Designing an antibody Fv against the ATP-cone domain of NrdR

The target is the ATP-cone domain of the transcriptional repressor NrdR from Oceanobacillus iheyensis.

Target sequence: LIVVKKDGVRQEFSREKLMRGLIRACEKRPVALETIESIALEVEKKLRNAGNPEVSSNSIGEMVMELLSKVDEVSYVRFASVYRQFKDITV

Starting Fv: VH: EVQLVESGGGLVQPGGSLRLSCAASGFTLSYSSANWVRQAPGKGLEWVGEIESKANSYTTHYAESVKGRFTISRDDSKNSLYLQMNSLKTEDTAVYYCAREYIETSGGGEPLLYIGPWGQGTTVTVSS VL: DIVMTQTPLSLSVTPGQPASISCKSSQSLVSFIGLTGLNWVLQKPGQSPQRLIYEVSNRDSGVPDRFSGSGSGTDFTLKISRVEAEDVGVYYCMQDDDGRTFGQGTKLEIK

Backbone model:
Amino acid sequence: LIVVKKDGVRQEFSREKLMRGLIRACEKRPVALETIESIALEVEKKLRNAGNPEVSSNSIGEMVMELLSKVDEVSYVRFASVYRQFKDITV
Amino acid sequence: EVQLVESGGGLVQPGGSLRLSCAASGFTLSYSSANWVRQAPGKGLEWVGEIESKANSYTTHYAESVKGRFTISRDDSKNSLYLQMNSLKTEDTAVYYCAREYIETSGGGEPLLYIGPWGQGTTVTVSS
Amino acid sequence: DIVMTQTPLSLSVTPGQPASISCKSSQSLVSFIGLTGLNWVLQKPGQSPQRLIYEVSNRDSGVPDRFSGSGSGTDFTLKISRVEAEDVGVYYCMQDDDGRTFGQGTKLEIK
């Protein structure tokens, strides 16, 4: 499974990298590591079940926002703030 | 007290093998990715490789300089990390450290990205 | 591998004066979810390495606020606003976006 980043760089999907981003978003929030692992696995499962060998980083970010919104509102806001700034940078 | 203790270093001839161990205490290693990093005498730090947690299928990654020669493994029941080093070269002479990547700051919540503790290191010397 | 280039390789600083270390990466360290995998590590004399800063600008617990990190993409800076005697050691930038690689290190000494 390959992720296509905004700058066109191709990188193998890494659940570890996704978890690091989720941990940063949930820093000092009442969110257990097991919950973060579950979100990362759910995202990977959805991506692999879609059957595409490549996925955009935007698609991953949207899935993360949806799942975090159900877990912890503050963590969601932190991630959404970073993600929206990242999403808006096209050059 | 949270500790990582490396062991198994020693003197070995080129072409030889060694197995390093890293024992964790005061925390559960099994939820964390873990890394080996080395430092040659008088030189800077060089990442050797990592092994991910069981949740990430124990996937391993290696620096190009050691790929095919070194193997990282873990035994979560013993809270331990291992580095099998084969086909050793003089360039592999270094102090070898282990380190982990994440920890919760309280049981079941409040996660924090944390690289550490680093162990004291174990010395490997590859010399004729 | 991503190459990390630090400048300068050594600094000699009068106590109370600022210090600045630059780190450049051979490619963008921005991950597929928008986080930037740039860290700063200090190795004090005779000690094991310790992380100071992760994700460009976040200080680890116990790191004084005189340390600050900044940068984006491929260009990063560690600043010490007022150098103290305990700040002596070798500072490394380290990327963790694709594998891990360290810069060459910058030795900080007191003048």
């Amino acid at each position: 499974l390959i992720v296509v980043k905004k700058d066109g760089v191709r990188q193998e999907f890494s659940r570890e990298k996704l978890m690091r981003g989720l941990i940063r978003a949930c820093e000092k929030r009442p969110v257990a590591l097991e919950t973060i692992e579950s979100i990362a696995l759910e995202v990977e499962k959805k991506l692999r079940n879609a059957g595409n060998p490549e996925v955009s980083s935007n698609s991953i970010g949207e899935m993360v926002m949806e799942l975090l919104s159900k877990v912890d509102e503050v963590s969601y806001v932190r991630f959404a703030s970073v993600y929206r700034q990242f999403k808006d940078i096209t050059v | 007290e949270v500790q990582l203790v490396e062991s198994g270093g020693g003197l070995v001839q080129p072409g030889g093998s060694l197995r390093l161990s890293c024992a964790a205490s005061g925390f559960t290693l099994s939820y964390s990715s873990a890394n080996w990093v080395r430092q040659a005498p008088g030189k800077g730090l060089e990442w050797v490789g990592e092994i991910e947690s069981k949740a990430n299928s124990y996937t391993t990654h290696y620096a190009e300089s050691v790929k095919g020669r070194f193997t990282i493994s873990r035994d979560d029941s013993k809270n331990s990390l291992y580095l099998q080093m084969n086909s050793l070269k003089t360039e592999d002479t270094a102090v070898y450290y282990c380190a982990r990547e994440y920890i919760e700051t309280s049981g079941g919540g409040e996660p924090l990205l944390y690289i550490g503790p680093w162990g004291q290191g174990t010395t490997v010397t590859v010399s004729s | 591998d991503i190459v990390m280039t630090q400048t300068p390789l050594s600094l000699s600083v009068t106590p109370g004066q600022p210090a600045s270390i630059s780190c450049k990466s051979s490619q963008s360290l921005v991950s597929f979810i928008g986080l930037t995998g740039l860290n700063w590590v200090l190795q004090k004399p005779g000690q094991s390495p310790q992380r100071l800063i992760y994700e460009v600008s976040n200080r680890d617990s116990g790191v004084p606020d005189r340390f600050s990190g900044s940068g984006s993409g491929t260009d990063f800076t560690l600043k010490i606003s007022r150098v103290e005697a305990e700040d002596v050691g070798v500072y490394y930038c380290m990327q963790d976006d694709d594998g891990r690689t360290f810069g060459q290190g910058t030795k900080l000494e007191i003048k």

All structures and binding effects described here come from computation rather than measurement.

The first design carries heavy-chain P111L (each chain is numbered sequentially), and predicted binding is preserved. In CDR-H3, the proline rests against target Cys26 and Ile36. Leucine meets target Leu33 instead, keeping a backbone hydrogen bond to Lys28 and adding one to Arg29. The exchange appears even, and the starting Fv remains the baseline, the best design so far, on which the next is built.

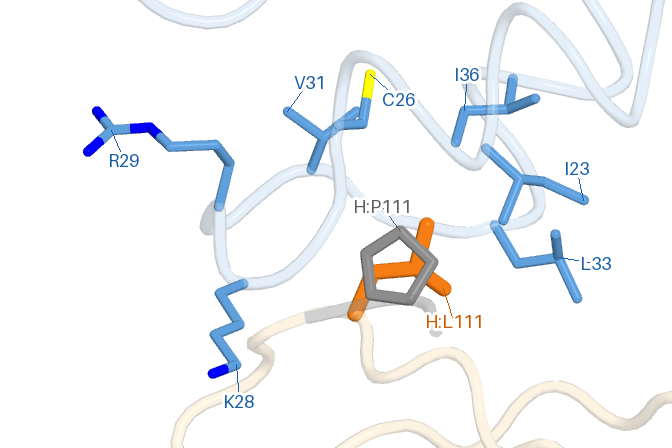
Heavy-chain P111L near target Cys26, Lys28, Arg29, Leu33 and Ile36, with the old side chain gray, the new one orange and target residues blue. Here and below, any dashes link polar atoms that lie close in one sampled model; only those that persist from model to model count as bonds in the text.

The next design combines heavy-chain E104V with light-chain F32N/D98Y and is predicted to be a far weaker binder than the baseline. It cannot be placed reliably on the target. In the baseline, light-chain Phe32 of CDR-L1 nestles among target Val3, Phe13, Lys17, Leu18 and Ile60. A small, polar asparagine would fill this largely hydrophobic pocket poorly, although the other two mutations may share the blame.

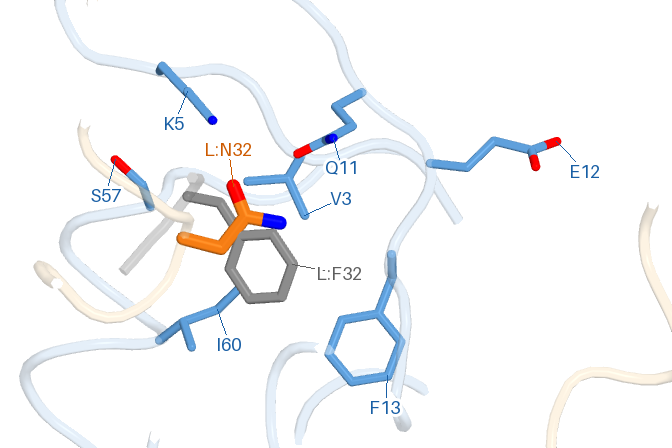
Light-chain F32N with target Val3, Phe13 and Ile60.

Carrying light-chain S31N alone, the Fv is expected to match the baseline. The serine only grazes target Lys5 and Phe86, and asparagine does the same while also brushing Lys17. Neither side chain seems to contribute much, and the mutation is not kept.

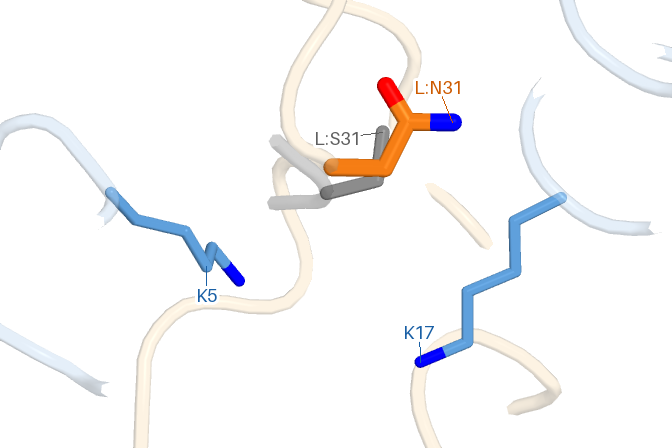
Light-chain S31N with target Lys5 and Lys17.

Under heavy-chain E52D, computed binding is essentially unchanged. This CDR-H2 glutamate lies against target Glu16, placing two negative charges together. The shorter aspartate withdraws from the target, so any relief from repulsion may be offset by lost packing. The baseline stands.

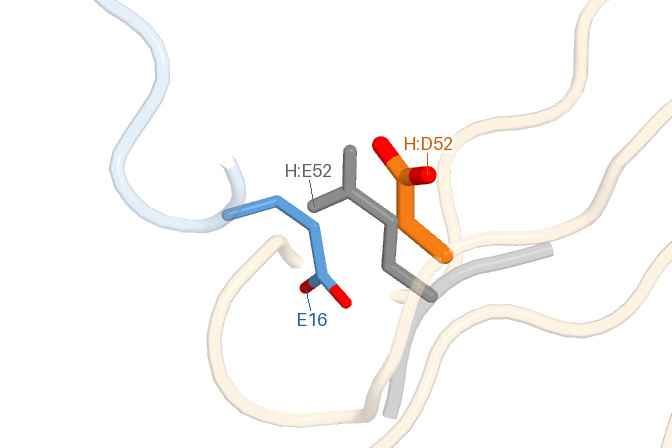
Heavy-chain E52D with target Glu16.

Versus the baseline, the light-chain D97W variant is predicted to be much the weaker binder. The CDR-L3 aspartate forms a salt bridge with target Lys5, a hydrogen bond to Gln11 and a backbone hydrogen bond to Lys17. With tryptophan, no dependable binding mode emerges. As this is the only mutation, it suggests that the polar, lysine-rich patch needs an acidic partner, has no room for a bulky ring, or both.

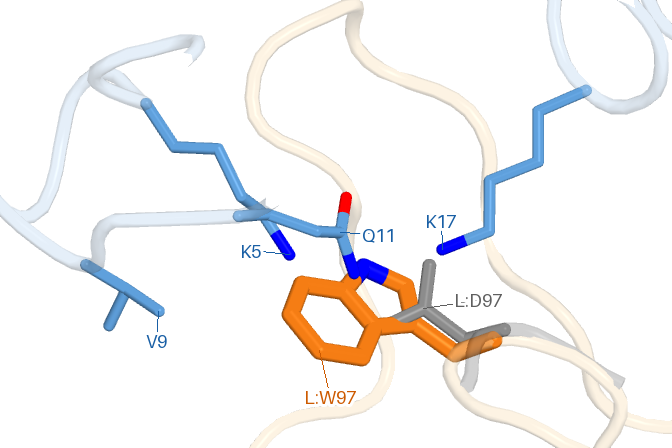
Light-chain D97W, overlaid on the earlier design's pose, with target Lys5, Val9, Gln11 and Lys17.

A design carrying light-chain S31E/L35Q/N58T roughly equals the baseline in modelled binding. Light-chain Glu31 now leans on target Lys17, and light-chain Thr58 hydrogen-bonds to target Arg24. Light-chain Gln35 keeps the leucine's contact with Arg24 but loses those with target Gly21 and Val82. Polar gains may balance hydrophobic losses, and none of the mutations is retained.

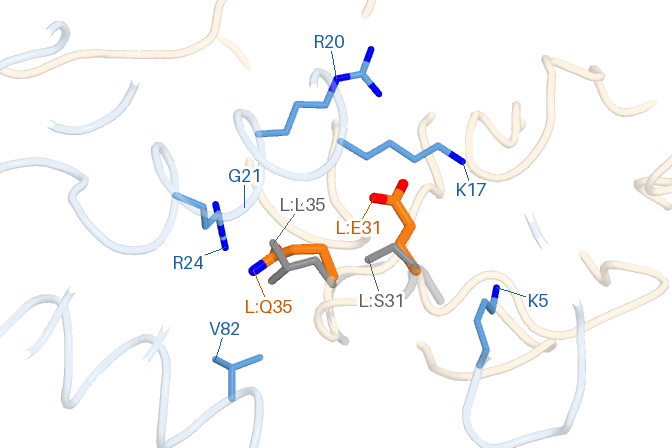
Light-chain S31E/L35Q with target Lys17, Gly21, Arg24 and Val82.

With heavy-chain S57N and light-chain F32Y/D98N, predicted binding is again preserved. Light-chain Tyr32 occupies much the same pocket as phenylalanine, trading target Leu18 for Ser57 and hydrogen-bonding to the backbone of Ser14. Neither new asparagine engages the target appreciably. The pocket apparently accepts another large aromatic side chain, but the baseline does not change.

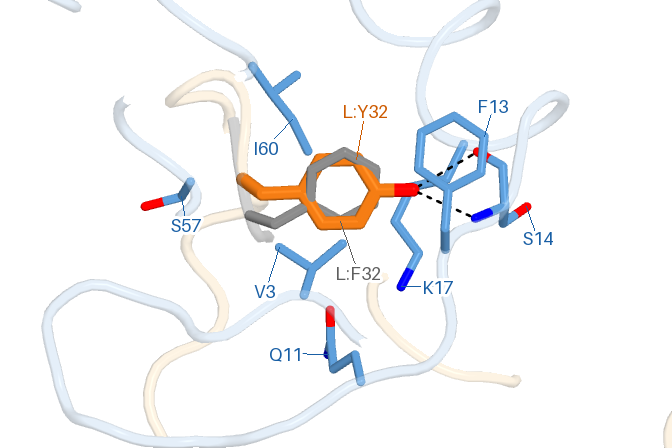
Light-chain F32Y with target Val3, Phe13, Ser14, Ser57 and Ile60.

Heavy-chain G108L with light-chain G34D/D98R gives a weaker predicted binder than the baseline. Light-chain Asp34 gains a salt bridge to target Lys6 and contact with Phe86, while light-chain Arg98 only skims the surface. However, the backbone hydrogen bond between heavy-chain Gly108 and target Ala32 disappears. Glycine may permit a loop shape that leucine disfavors, though its effect cannot be separated from the others.

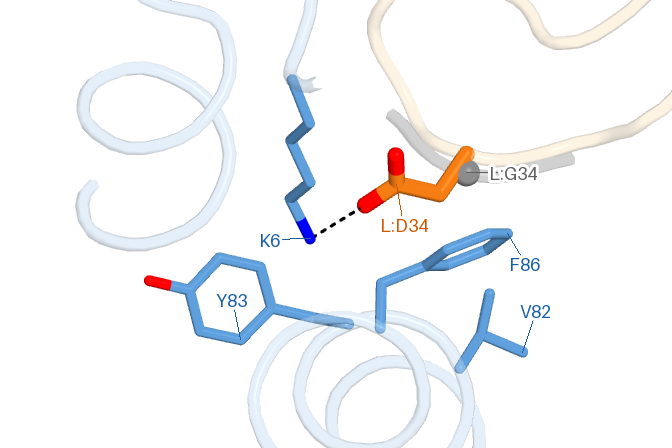
Light-chain G34D with target Lys6, Val82, Tyr83 and Phe86.

The Fv carrying heavy-chain A55F is predicted to outperform the baseline. At this CDR-H2 position, alanine offers only a backbone hydrogen bond to target Arg15. Phenylalanine keeps that bond and lays its ring against target Arg15, Met19, Glu37 and Leu41. Covering this partly hydrophobic surface plausibly outweighs the hydrogen bonds that neighboring heavy-chain Asn56 gives up. This design becomes the baseline.

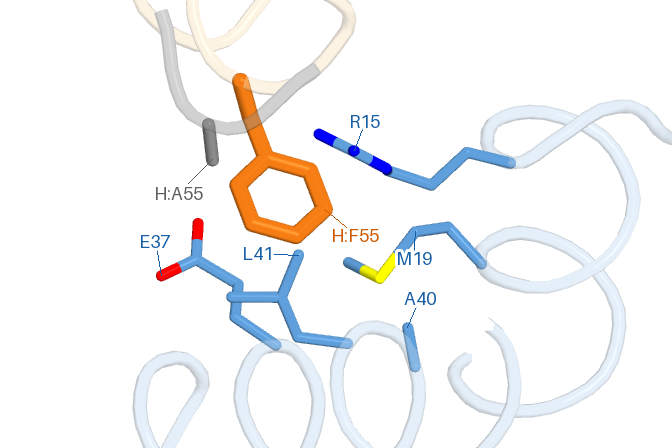
Heavy-chain A55F with target Arg15, Met19, Glu37 and Leu41.

Under heavy-chain I103V and light-chain S31N/R100Y, computed binding is impaired. Heavy-chain Val103 still touches target Ile23 and Leu33, and light-chain Asn31, neutral earlier, stays peripheral. Replacing light-chain Arg100 even removes a positive charge from beside target Arg20. The contacts do not explain the decline, and the design is set aside.

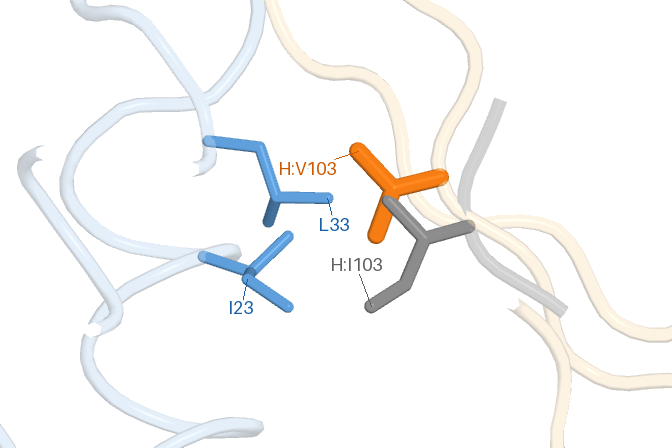
Heavy-chain I103V with target Ile23 and Leu33.

Versus the baseline, the variant with heavy-chain Y31L and light-chain F32H/D96R is expected to bind far more weakly. Its position on the target is uncertain, so only the former contacts offer clues. Light-chain Asp96 pairs with target Arg20 in the baseline, and arginine would turn that attraction into repulsion. Histidine brings a smaller, more polar ring to the pocket for light-chain Phe32, and the contact of heavy-chain Tyr31 with target Leu33 may also suffer.

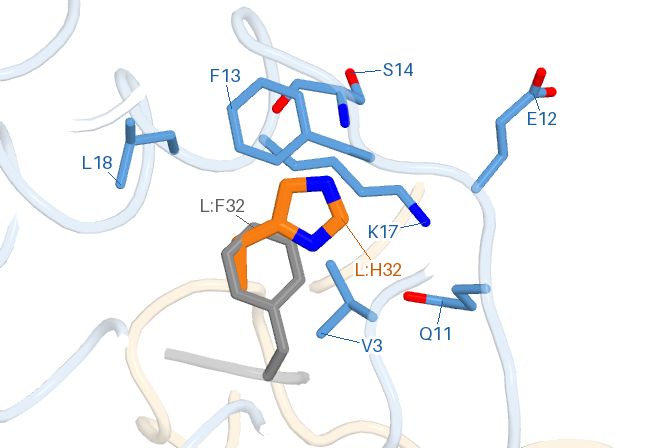
Light-chain F32H with target Val3, Phe13, Lys17 and Leu18.

A design carrying light-chain G34S/D96N/D97T falls far short of the baseline in predicted binding, and it too yields no trustworthy complex. Light-chain Gly34 has little contact to lose, whereas the two aspartates form salt bridges with target Arg20, Lys5 and Lys17. Their replacements are polar and similar in size but neutral, which points to lost charge as a likely cause.

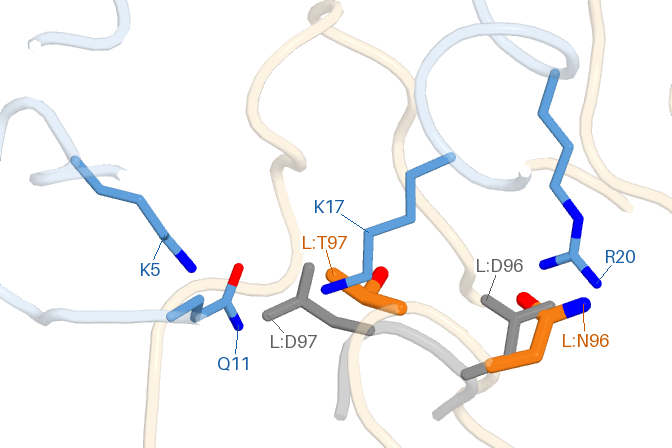
Light-chain D96N/D97T, overlaid on the earlier design's pose, with target Lys5, Gln11, Lys17 and Arg20.

With heavy-chain E110H and light-chain G37E/D97E, modelled binding is improved. Light-chain Glu97 preserves the aspartate's links to target Lys5, Gln11 and Lys17, consistent with charge mattering more than exact length. Light-chain Glu37 forms a salt bridge with target Arg20 where glycine made no lasting contact. Heavy-chain position 110 shifts from target Lys28 to Arg29 and Pro30, with a hydrogen bond to the Arg29 backbone. The credit cannot be divided, and all three mutations enter the baseline.

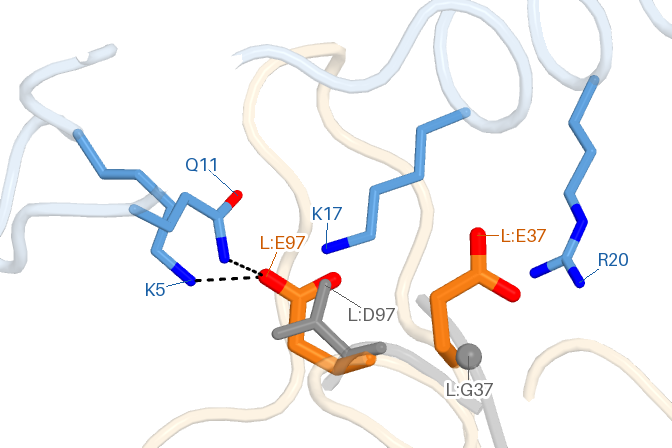
Light-chain G37E/D97E with target Lys5, Gln11, Lys17 and Arg20.

The heavy-chain L29F/G107S/Y114R variant is predicted to be about as good a binder as this baseline. None of these positions holds a lasting contact with the target before or after mutation. Some contacts rearrange elsewhere, including loss of the salt bridge from light-chain Asp96 to target Arg20, without an evident net effect. The mutations are not carried forward.

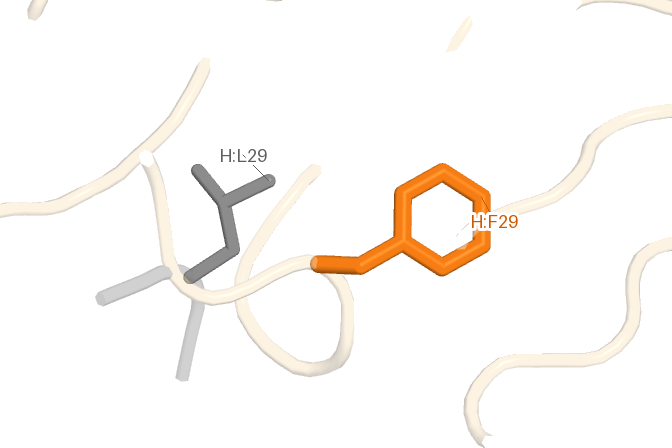
Heavy-chain L29F, with the old binder overlaid on the new pose and no target residue near enough to draw.

Carrying heavy-chain E52Y/S57D/L112S and light-chain I33V, the Fv surpasses the baseline in computed binding. Heavy-chain Tyr52 keeps contact with target Glu16 while removing the like charge, and heavy-chain Asp57 gains a salt bridge to target Arg15. Heavy-chain Ser112 makes only glancing contact, and light-chain Val33 covers target Leu18, Gly21 and Phe79 as isoleucine did. Better charge matching in CDR-H2 is a reasonable explanation, though no design isolates it. All four mutations join the baseline.

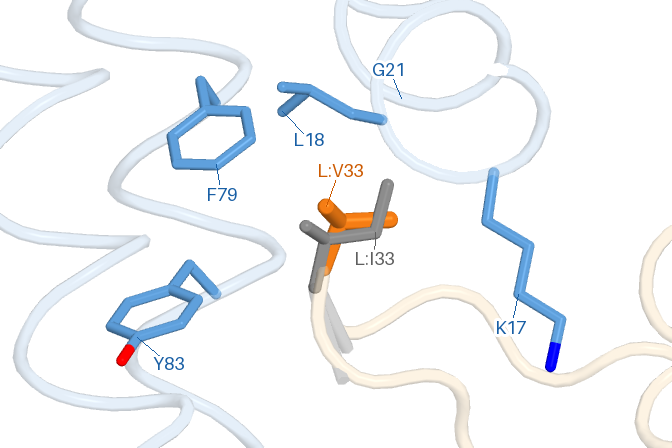
Light-chain I33V with target Leu18, Gly21 and Phe79.

Under heavy-chain F55Q/D57Y and light-chain L35S/E97V, predicted binding is severely impaired. Heavy-chain Gln55 retains the backbone hydrogen bond but none of the ring's packing, and heavy-chain Tyr57 cannot form the salt bridge to target Arg15. Light-chain Ser35 loses contact with target Arg20, while light-chain Val97 forfeits the salt bridges to target Lys5 and Lys17. Several of these losses probably add together, and the design is discarded.

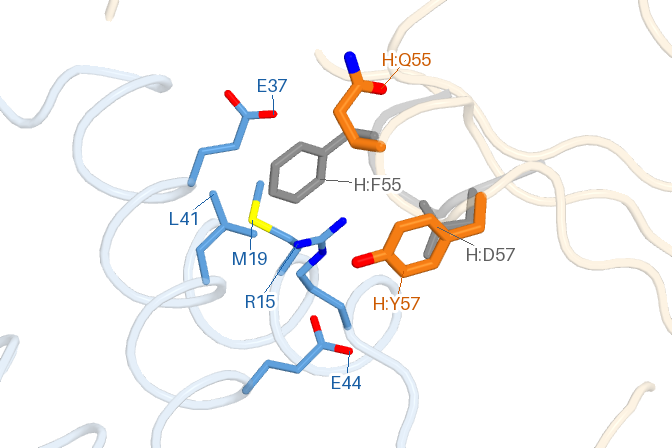
Heavy-chain F55Q/D57Y with target Arg15, Met19, Glu37, Leu41 and Glu44.

The best design overall thus carries heavy-chain E52Y/A55F/S57D/E110H/L112S and light-chain I33V/G37E/D97E. It is predicted to bind far better than the starting Fv, with a confidently modelled interface.

Final Fv: VH: EVQLVESGGGLVQPGGSLRLSCAASGFTLSYSSANWVRQAPGKGLEWVGEIYSKFNDYTTHYAESVKGRFTISRDDSKNSLYLQMNSLKTEDTAVYYCAREYIETSGGGHPSLYIGPWGQGTTVTVSS VL: DIVMTQTPLSLSVTPGQPASISCKSSQSLVSFVGLTELNWVLQKPGQSPQRLIYEVSNRDSGVPDRFSGSGSGTDFTLKISRVEAEDVGVYYCMQDEDGRTFGQGTKLEIK

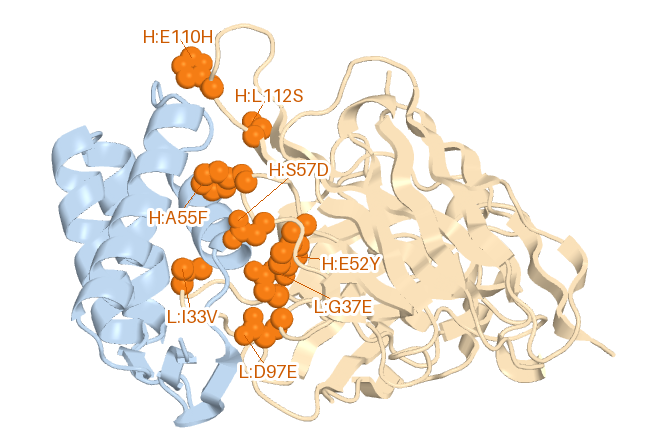
The whole final complex, with the target pale blue, the binder pale orange and side chains that differ from the start as orange spheres.

Against this target, the predictions favor large aromatic side chains at two sites: light-chain position 32, where phenylalanine or tyrosine fills the pocket around target Phe13 and Ile60, and heavy-chain position 55, where phenylalanine covers target Met19 and Leu41. Aliphatic residues add further packing, light-chain Val33 against target Leu18 and Phe79, and heavy-chain Ile103 against target Ile23 and Leu33.

They also favor acids facing the target's basic residues: aspartate or glutamate at light-chain position 97 for Lys5 and Lys17, acids at light-chain positions 37 and 96 for Arg20, and aspartate at heavy-chain position 57 for Arg15. Beside target Glu16, a neutral tyrosine suits heavy-chain position 52. The changes to avoid are removing the acid at light-chain position 97 and, on the evidence of combined mutations only, reversing the charge at light-chain position 96 or replacing either aromatic anchor with a smaller, polar residue.